Substitutions in a minibinder against a LuxR-type helix-turn-helix protein

A phenylalanine near the end of the target chain lay at the heart of the site, in contact with side chains from two binder helices. The target was an HTH luxR-type domain-containing protein from Alphaproteobacteria, possibly a single domain of it, and the binder was a helical minibinder of 94 residues. Every structure and effect described here was computed, and none was confirmed by experiment.

Target sequence: MASVAAPAFDARRAIEKIERRLGAIYVCLTDRERAVCARTMVGMTAEAIALDLGISMASVLTYRRRAYERYRVTHSNQFFLEMI

Starting binder: LNNLSAVDVKARLFSLIIDLVESGGKPSKVLEAELKALLEFVKNNPKTIKEVGKIIPSKDLKEILKKLEKKVGGSKLFPLYKEVIEEMIKIIEQ

A model of the two together, with the target as the first chain:
Amino acid sequence: MASVAAPAFDARRAIEKIERRLGAIYVCLTDRERAVCARTMVGMTAEAIALDLGISMASVLTYRRRAYERYRVTHSNQFFLEMI
Amino acid sequence: LNNLSAVDVKARLFSLIIDLVESGGKPSKVLEAELKALLEFVKNNPKTIKEVGKIIPSKDLKEILKKLEKKVGGSKLFPLYKEVIEEMIKIIEQ
Repeated sequence: MASVAAPAFDARRAIEKIERRLGAIYVCLTDRERAVCARTMVGMTAEAIALDLGISMASVLTYRRRAYERYRVTHSNQFFLEMI
Repeated sequence: LNNLSAVDVKARLFSLIIDLVESGGKPSKVLEAELKALLEFVKNNPKTIKEVGKIIPSKDLKEILKKLEKKVGGSKLFPLYKEVIEEMIKIIEQ
């Protein structure tokens, strides 16, 4: 019996919603930058993000740095604050 | 709401906040139910909420609450969002 349908919540759907909102607000982010930023925003470690996206941890750090530099943001909670 | 990790809690809160902001504060029975469930989880799972404090400091939660009040403070749902966030802050700061 699969318990994947914890009926009230699915973290993947929450991440997708955050990713969509980021794209709507921060239009110059690439697909990879949005994917990394959304996952960072919910508190995933760089290692966890790398596994989830199938890329190296070095790539995760690079995409995050590019996004932060482009929008002059210092941490992920600032990204969230500015998009609400 | 069983076995939520700190990441799951943060993701759920942020998703519910986006829902309220994007609707412009529109009443929703679904959001109300989801927020009440999250509030119960927060009250009953202080160890998990302490872990949430490691991925979002109480200072940032306070800033989020302030901005949410400015944007949608007139919403009938805002008091419930405030209650959730304040309970999290209380636990994190203990």

Target residues are labelled as such below, and all others belong to the binder. The central phenylalanine, target F80, met F14, I17 and I18 of binder helix 1 and I64 of helix 4. Helix 1 also ran past target F9 and V42 and formed salt bridges with target K17, R20 and R21, while helix 4 lay along target N77, L81 and I84.

The first variant combined P27D, in a loop, with Y81F, in helix 5. Neither original residue kept any contact with the target. With both installed, the binder was predicted to be superior to the starting design, and it became the running best. The new residues also stayed off the target, although I64 gained target L81, K67 stopped resting against it, and V21 left target I84. The benefit was presumably indirect and could not be assigned to either substitution.

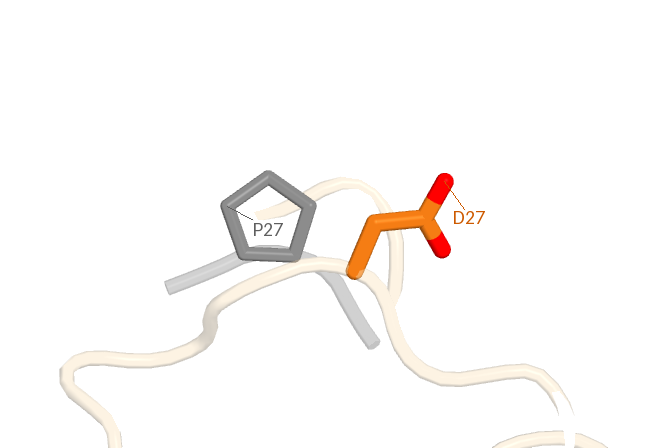
P27D, with the old side chain in gray and the new one in orange; target residues, blue in close-ups, were too distant to be drawn here. Only one of the repeated predictions is pictured each time, with dashes for its possible hydrogen bonds; a bond that most other predictions lack is treated as absent in the text.

I56R replaced a loop isoleucine that rested against target N77. The substitution was computed to be unfavorable for binding and was dropped. The arginine kept that contact and added a hydrogen bond to the same asparagine, while I64 lost target L81. The new bond may not have repaid the cost of confining a long, charged side chain.

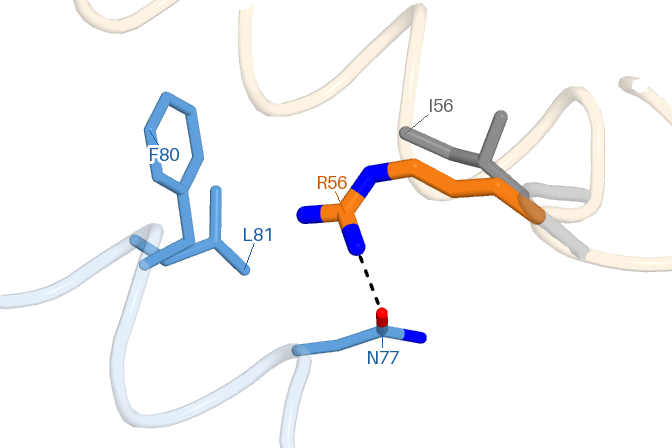
I56R with target N77, F80 and L81.

D19V and E63Y were tried together. D19, in helix 1, formed a salt bridge with target K17, and E63, in helix 4, lay against target L81. Following these substitutions, the binder was expected to bind less tightly than the running best. Both new side chains touched the same partners, but the salt bridge was gone, and target K17 also lost its hydrogen bond with S15 and its contact with binder I18. Leaving that lysine without its polar partners was a plausible cause, though the tyrosine could also have contributed.

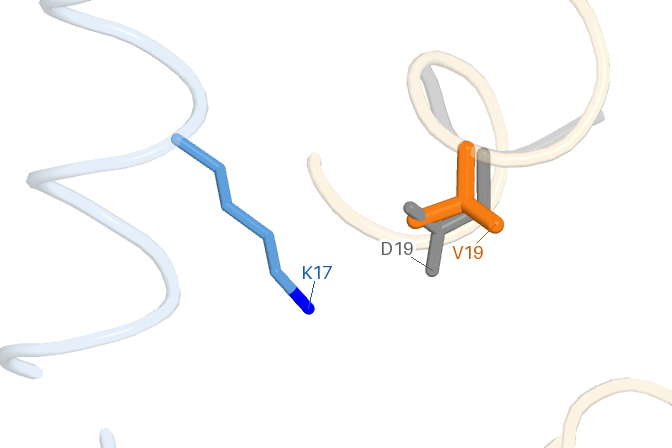
D19V with target K17.

V7E altered a helix 1 valine that sat against target V42 and G43. With V7E installed, the design was modelled as an inferior binder. The glutamate retained only target G43, and elsewhere I56 left target N77 and I64 left target F80. A carboxylate was probably a poor match for a patch formed by a valine and a glycine, which offered no charge to compensate for lost water.

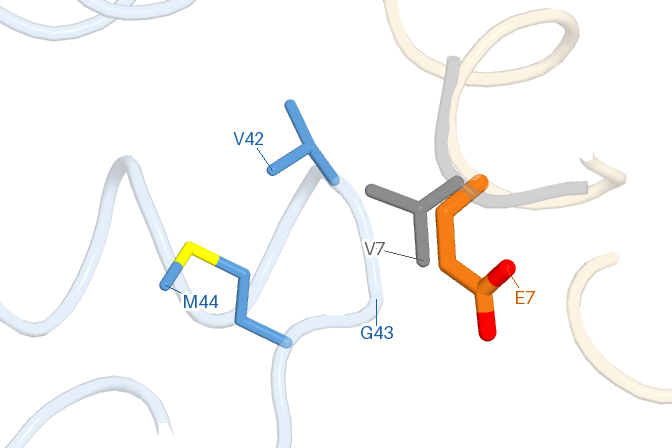
V7E with target V42, G43 and M44.

The next variant paired R12L and I18V in helix 1. R12 lay against target F9, and binder I18 was nestled among target K17, I18, R21 and F80. The pair was predicted to be neutral for binding and was not kept. The leucine still touched target F9, whereas the shorter valine reached only target K17 and R21. F14 picked up target I18, which may have made up for some of the loss, although opposing effects of the two substitutions could not be excluded.

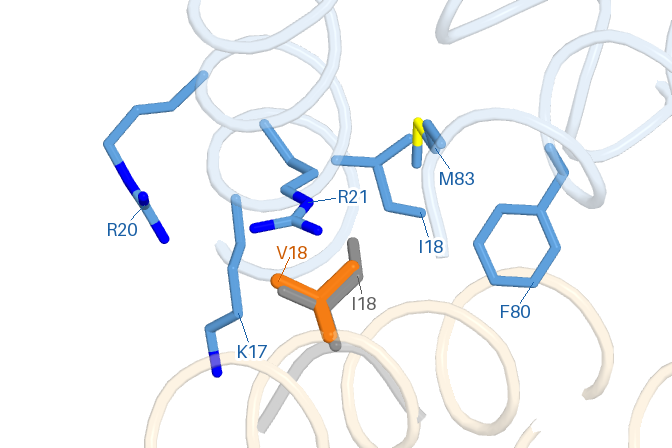
I18V with target K17, I18, R20, R21, F80 and M83.

A33K changed a helix 2 alanine that had no lasting contact with the target. Following A33K, the binder was expected to bind about as tightly as the running best, which stayed in place. The lysine found no partner either, consistent with a position facing solvent. D8 stopped touching target F9 and E22 no longer packed against target R21, at no evident cost.

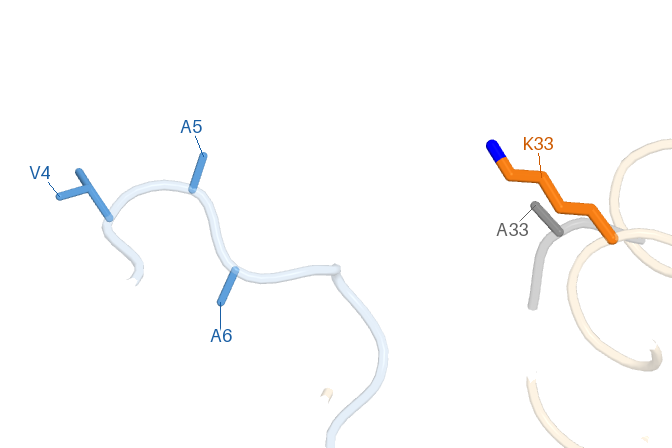
A33K with target V4, A5 and A6.

D8S replaced a helix 1 aspartate that leaned on target F9. With D8S installed, the design was computed to be a superior binder, and it became the running best. The serine only grazed target F9, while K67 resumed its packing against target L81 and I64 gave up its own. Since the serine added no contact, the gain may have come from removing a negative charge from beside an aromatic ring, where it would have been poorly solvated.

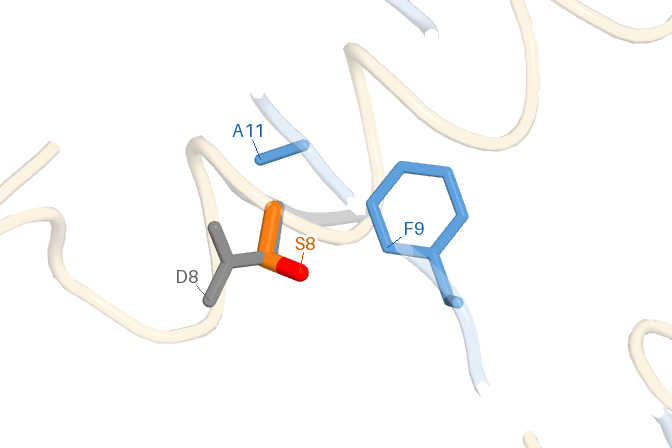
D8S with target F9 and A11.

V7A shortened the valine that by then touched target V42, G43 and M44. The substitution was predicted to be unfavorable for binding. The alanine reached only target V42, both I55 and I56 lost their contacts with target N77, and K67 no longer rested on target L81. Taken with V7E, this suggested that the position needed a nonpolar side chain large enough to span the patch.

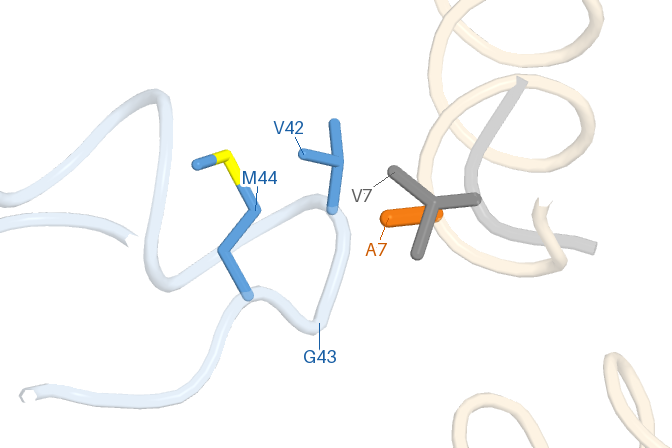
V7A with target V42, G43 and M44.

K71Q changed a helix 4 lysine that lay against target I84, the terminal residue, and hydrogen-bonded to its backbone. Following K71Q, the binder was modelled as binding about as tightly as the running best, and the lysine was retained. The glutamine merely brushed target I84, and I64 replaced K67 in packing against target L81. The lysine's hydrogen bond therefore seemed dispensable, at least with another long polar residue in its place.

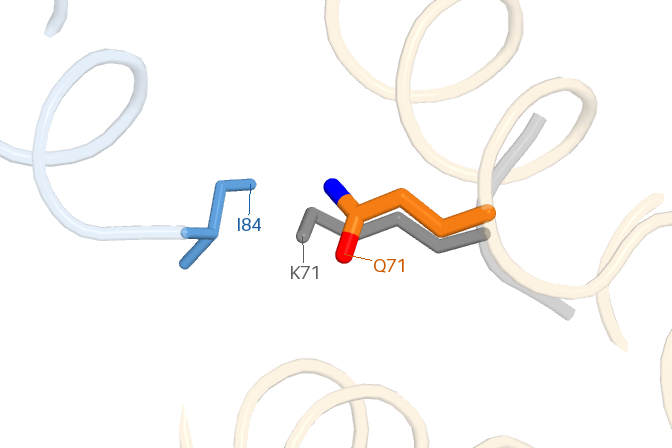
K71Q with target I84.

K71A cut the same lysine, with its bond and packing to target I84, back to a methyl group. With K71A installed, the binder was predicted to be inferior. The alanine made no lasting contact, and I56 lost target N77. Because glutamine had been tolerated, the likely requirement was a side chain long enough to approach the end of the target chain, whether charged or not.

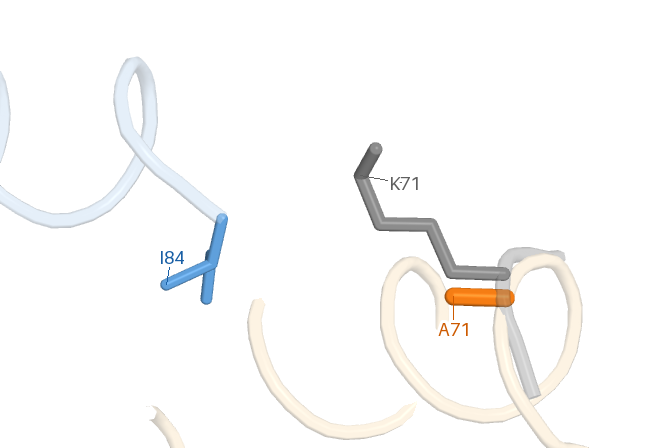
K71A with target I84.

I55K replaced a helix 3 isoleucine that sat on target G43 and used its own backbone to hydrogen-bond with target N77. The substitution was computed to be unfavorable for binding. The lysine kept the backbone bond but exchanged the packing for a hydrogen bond to the backbone of target G43, and K67 stopped packing against target L81 and I84. As at position 56, a branched nonpolar side chain appeared to be worth more than an added hydrogen bond from a flexible, charged one.

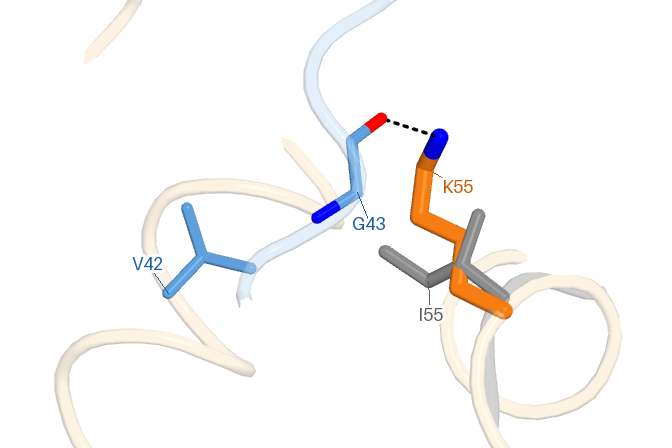
I55K with target V42 and G43.

A11E and R12M changed neighbors in helix 1, where the alanine touched target V42 and the arginine touched target F9. Following these substitutions, the binder was expected to bind far less tightly. Both contacts persisted and the glutamate also reached target F9, while I56 lost target N77. A charge wedged between nonpolar side chains was a reasonable suspect, particularly as an earlier variant had lost R12 without net harm. Neither substitution was tested alone, however, so the cause stayed unresolved.

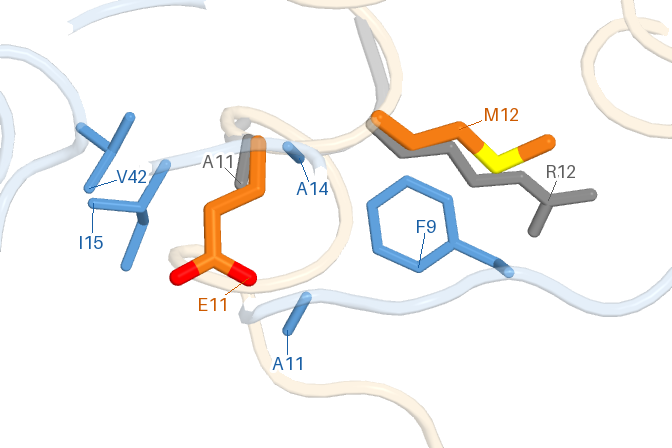
A11E and R12M with target F9, A11, A14, I15 and V42.

I64T altered the helix 4 isoleucine that pressed against target F80. With I64T installed, the design was modelled as a far inferior binder. The threonine made only glancing contact with target N77, F80, L81 and I84, and the backbone bond from I55 to target N77 disappeared. A smaller side chain bearing a hydroxyl probably left this largely hydrophobic hollow underfilled and put a polar group where it had no good partner.

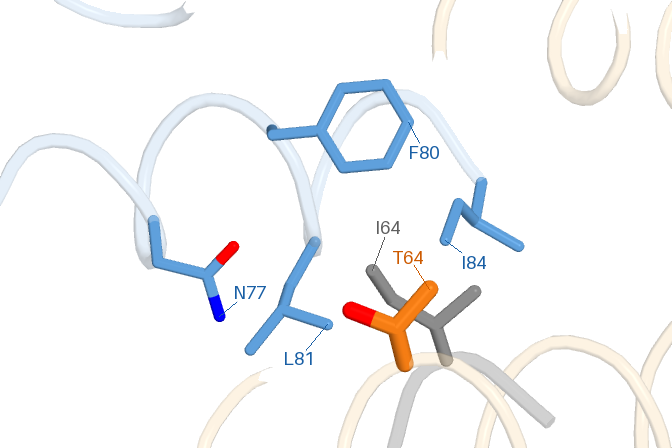
I64T with target N77, F80, L81 and I84.

E34V changed a helix 2 glutamate that did not consistently touch the target. The substitution was predicted to be unfavorable for binding. The valine made no lasting contact either, though binder A11 gained target A11 and I64 lost target F80. Nothing at position 34 itself explained the result; valine's low helix propensity might have disturbed the binder's fold.

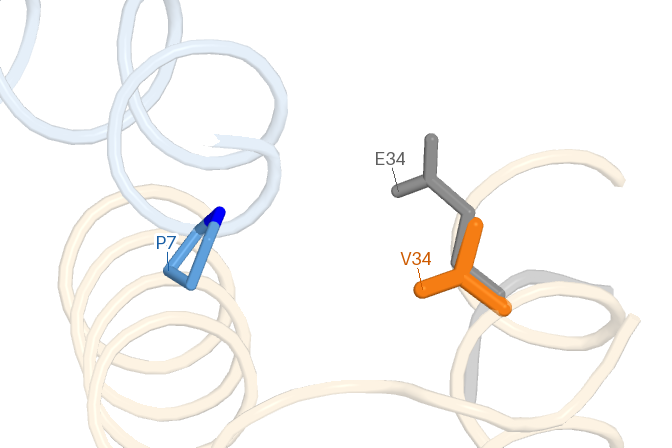
E34V with target P7.

I64V trimmed one carbon from the isoleucine lying against target F80. Following I64V, the binder was expected to bind less tightly. The valine touched target L81 instead of target F80, and I56 lost target N77. The penalty was smaller than with the similarly sized threonine, which suggested that both reach and nonpolar character mattered here.

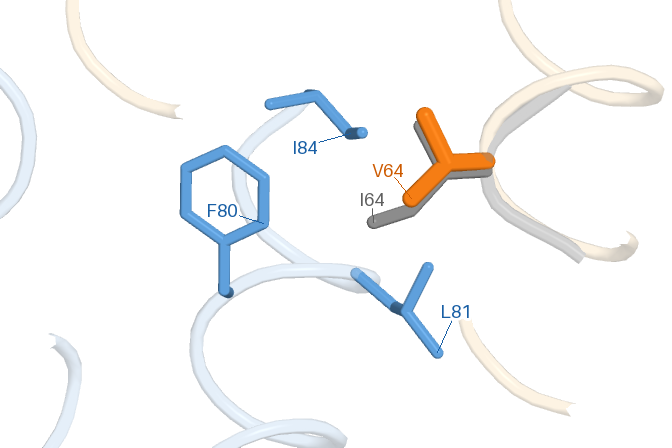
I64V with target F80, L81 and I84.

K10R replaced a helix 1 lysine that lay across target M41 and V42 and hydrogen-bonded to target N77 and the backbone of target M41. With K10R installed, the binder was computed to be far inferior. The arginine preserved all of those interactions, while I56 lost target N77 and F14 gained target I18, changes that hardly accounted for so large a drop. Perhaps the broad, flat guanidinium group fitted poorly in a space suited to lysine's compact amine.

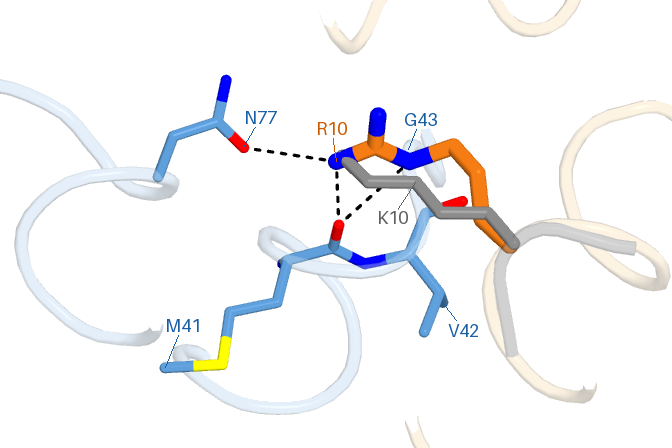
K10R with target M41, V42, G43 and N77.

E63K reversed the charge of the helix 4 glutamate resting on target L81. The substitution was predicted to be favorable for binding, and the variant became the running best. The lysine rested on the same leucine and no other contact changed, so the contacts gave no explanation. Longer-range electrostatics was one possibility, since target E82 and the end of the target chain could have favored a positive neighbor.

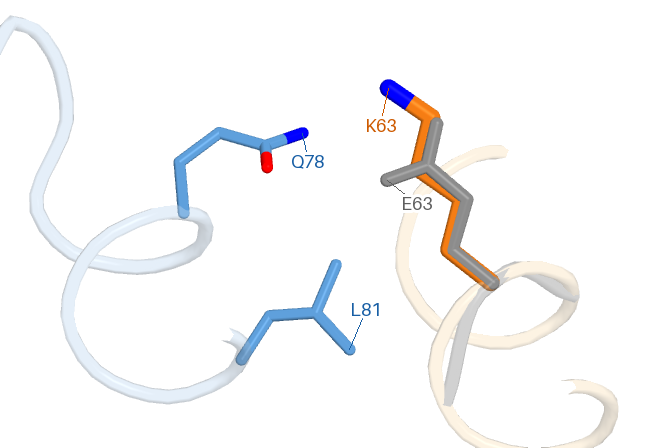
E63K with target Q78 and L81.

L1W enlarged the binder's first residue, a loop leucine touching target M44. Following L1W, the binder was expected to bind about as tightly as the running best, and the substitution was not adopted. The tryptophan touched the same methionine and gained nothing else. A chain end was probably mobile enough to accommodate the ring without burying it usefully.

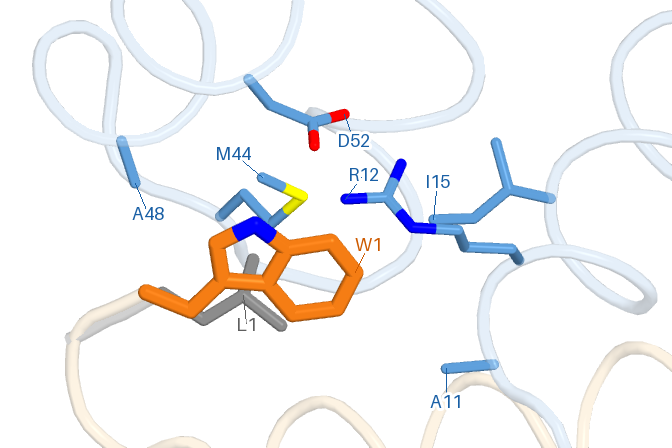
L1W with target A11, R12, I15, M44, A48 and D52.

K63Y replaced the recently introduced lysine that lay on target L81. The substitution was computed to be strongly unfavorable for binding. The tyrosine kept that contact, but R12 lost target F9, binder I18 lost target M83, and I55 lost its backbone bond to target N77. New packing of E22 against target R21 and of I64 against target L81 evidently did not compensate. Besides removing the positive charge, the bulky ring may have shifted the whole binder, which would also fit the poor result of the earlier variant containing E63Y.

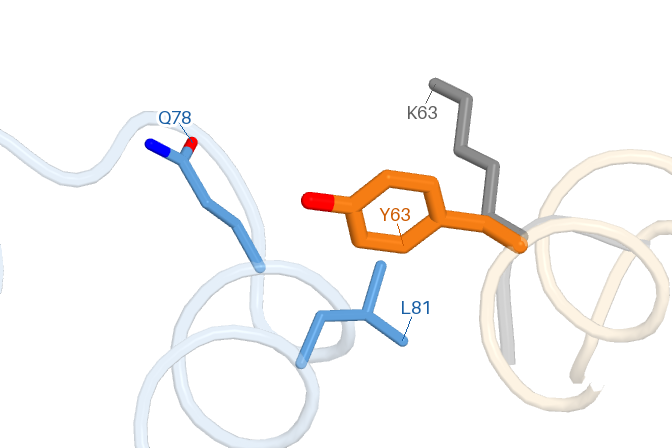
K63Y with target Q78 and L81.

The best design overall was the E63K variant, which also carried D8S, P27D and Y81F. It was predicted to bind far better than the starting design, and its interface was modelled with confidence.

Final binder: LNNLSAVSVKARLFSLIIDLVESGGKDSKVLEAELKALLEFVKNNPKTIKEVGKIIPSKDLKKILKKLEKKVGGSKLFPLFKEVIEEMIKIIEQ

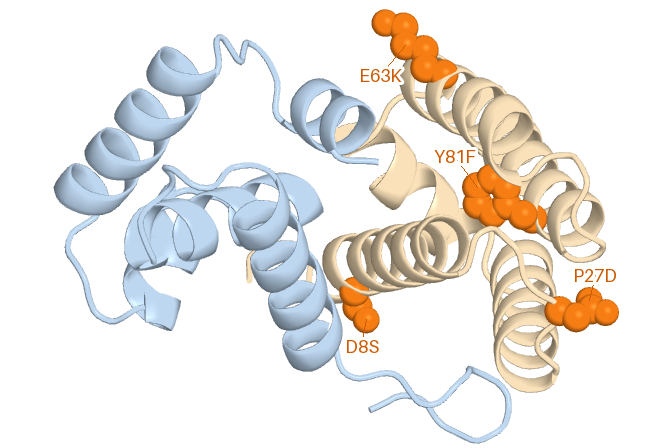
The whole final complex, with the target in pale blue, the binder in pale orange and the side chains changed from the start as orange spheres.

The predictions favored a binder that covered this target's nonpolar patches with closely fitting side chains: isoleucine at position 64 against target F80, valine at 7 across target V42, G43 and M44, and isoleucines at 55 and 56 beside target G43 and N77. F14, I17 and I18 completed the cover of target F80, although none was tested alone. Among polar residues, the predictions favored lysine specifically at 10, bridging target M41 and N77, along with lysine at 63, serine over aspartate at 8, and a long polar side chain at 71. The best design also kept D19 and E22 opposite target K17, R20 and R21, and a small alanine at 11, though 11 and 19 were changed only in pairs and 22 not at all. Positions 1 and 33 tolerated the larger residues tried.

The predictions disfavored charged residues at 7, 55 and 56, shorter side chains at 7 and 64, alanine at 71 and valine at 34. The choices most to be avoided were threonine at 64, arginine at 10, tyrosine at 63, and glutamate at 11 combined with methionine at 12.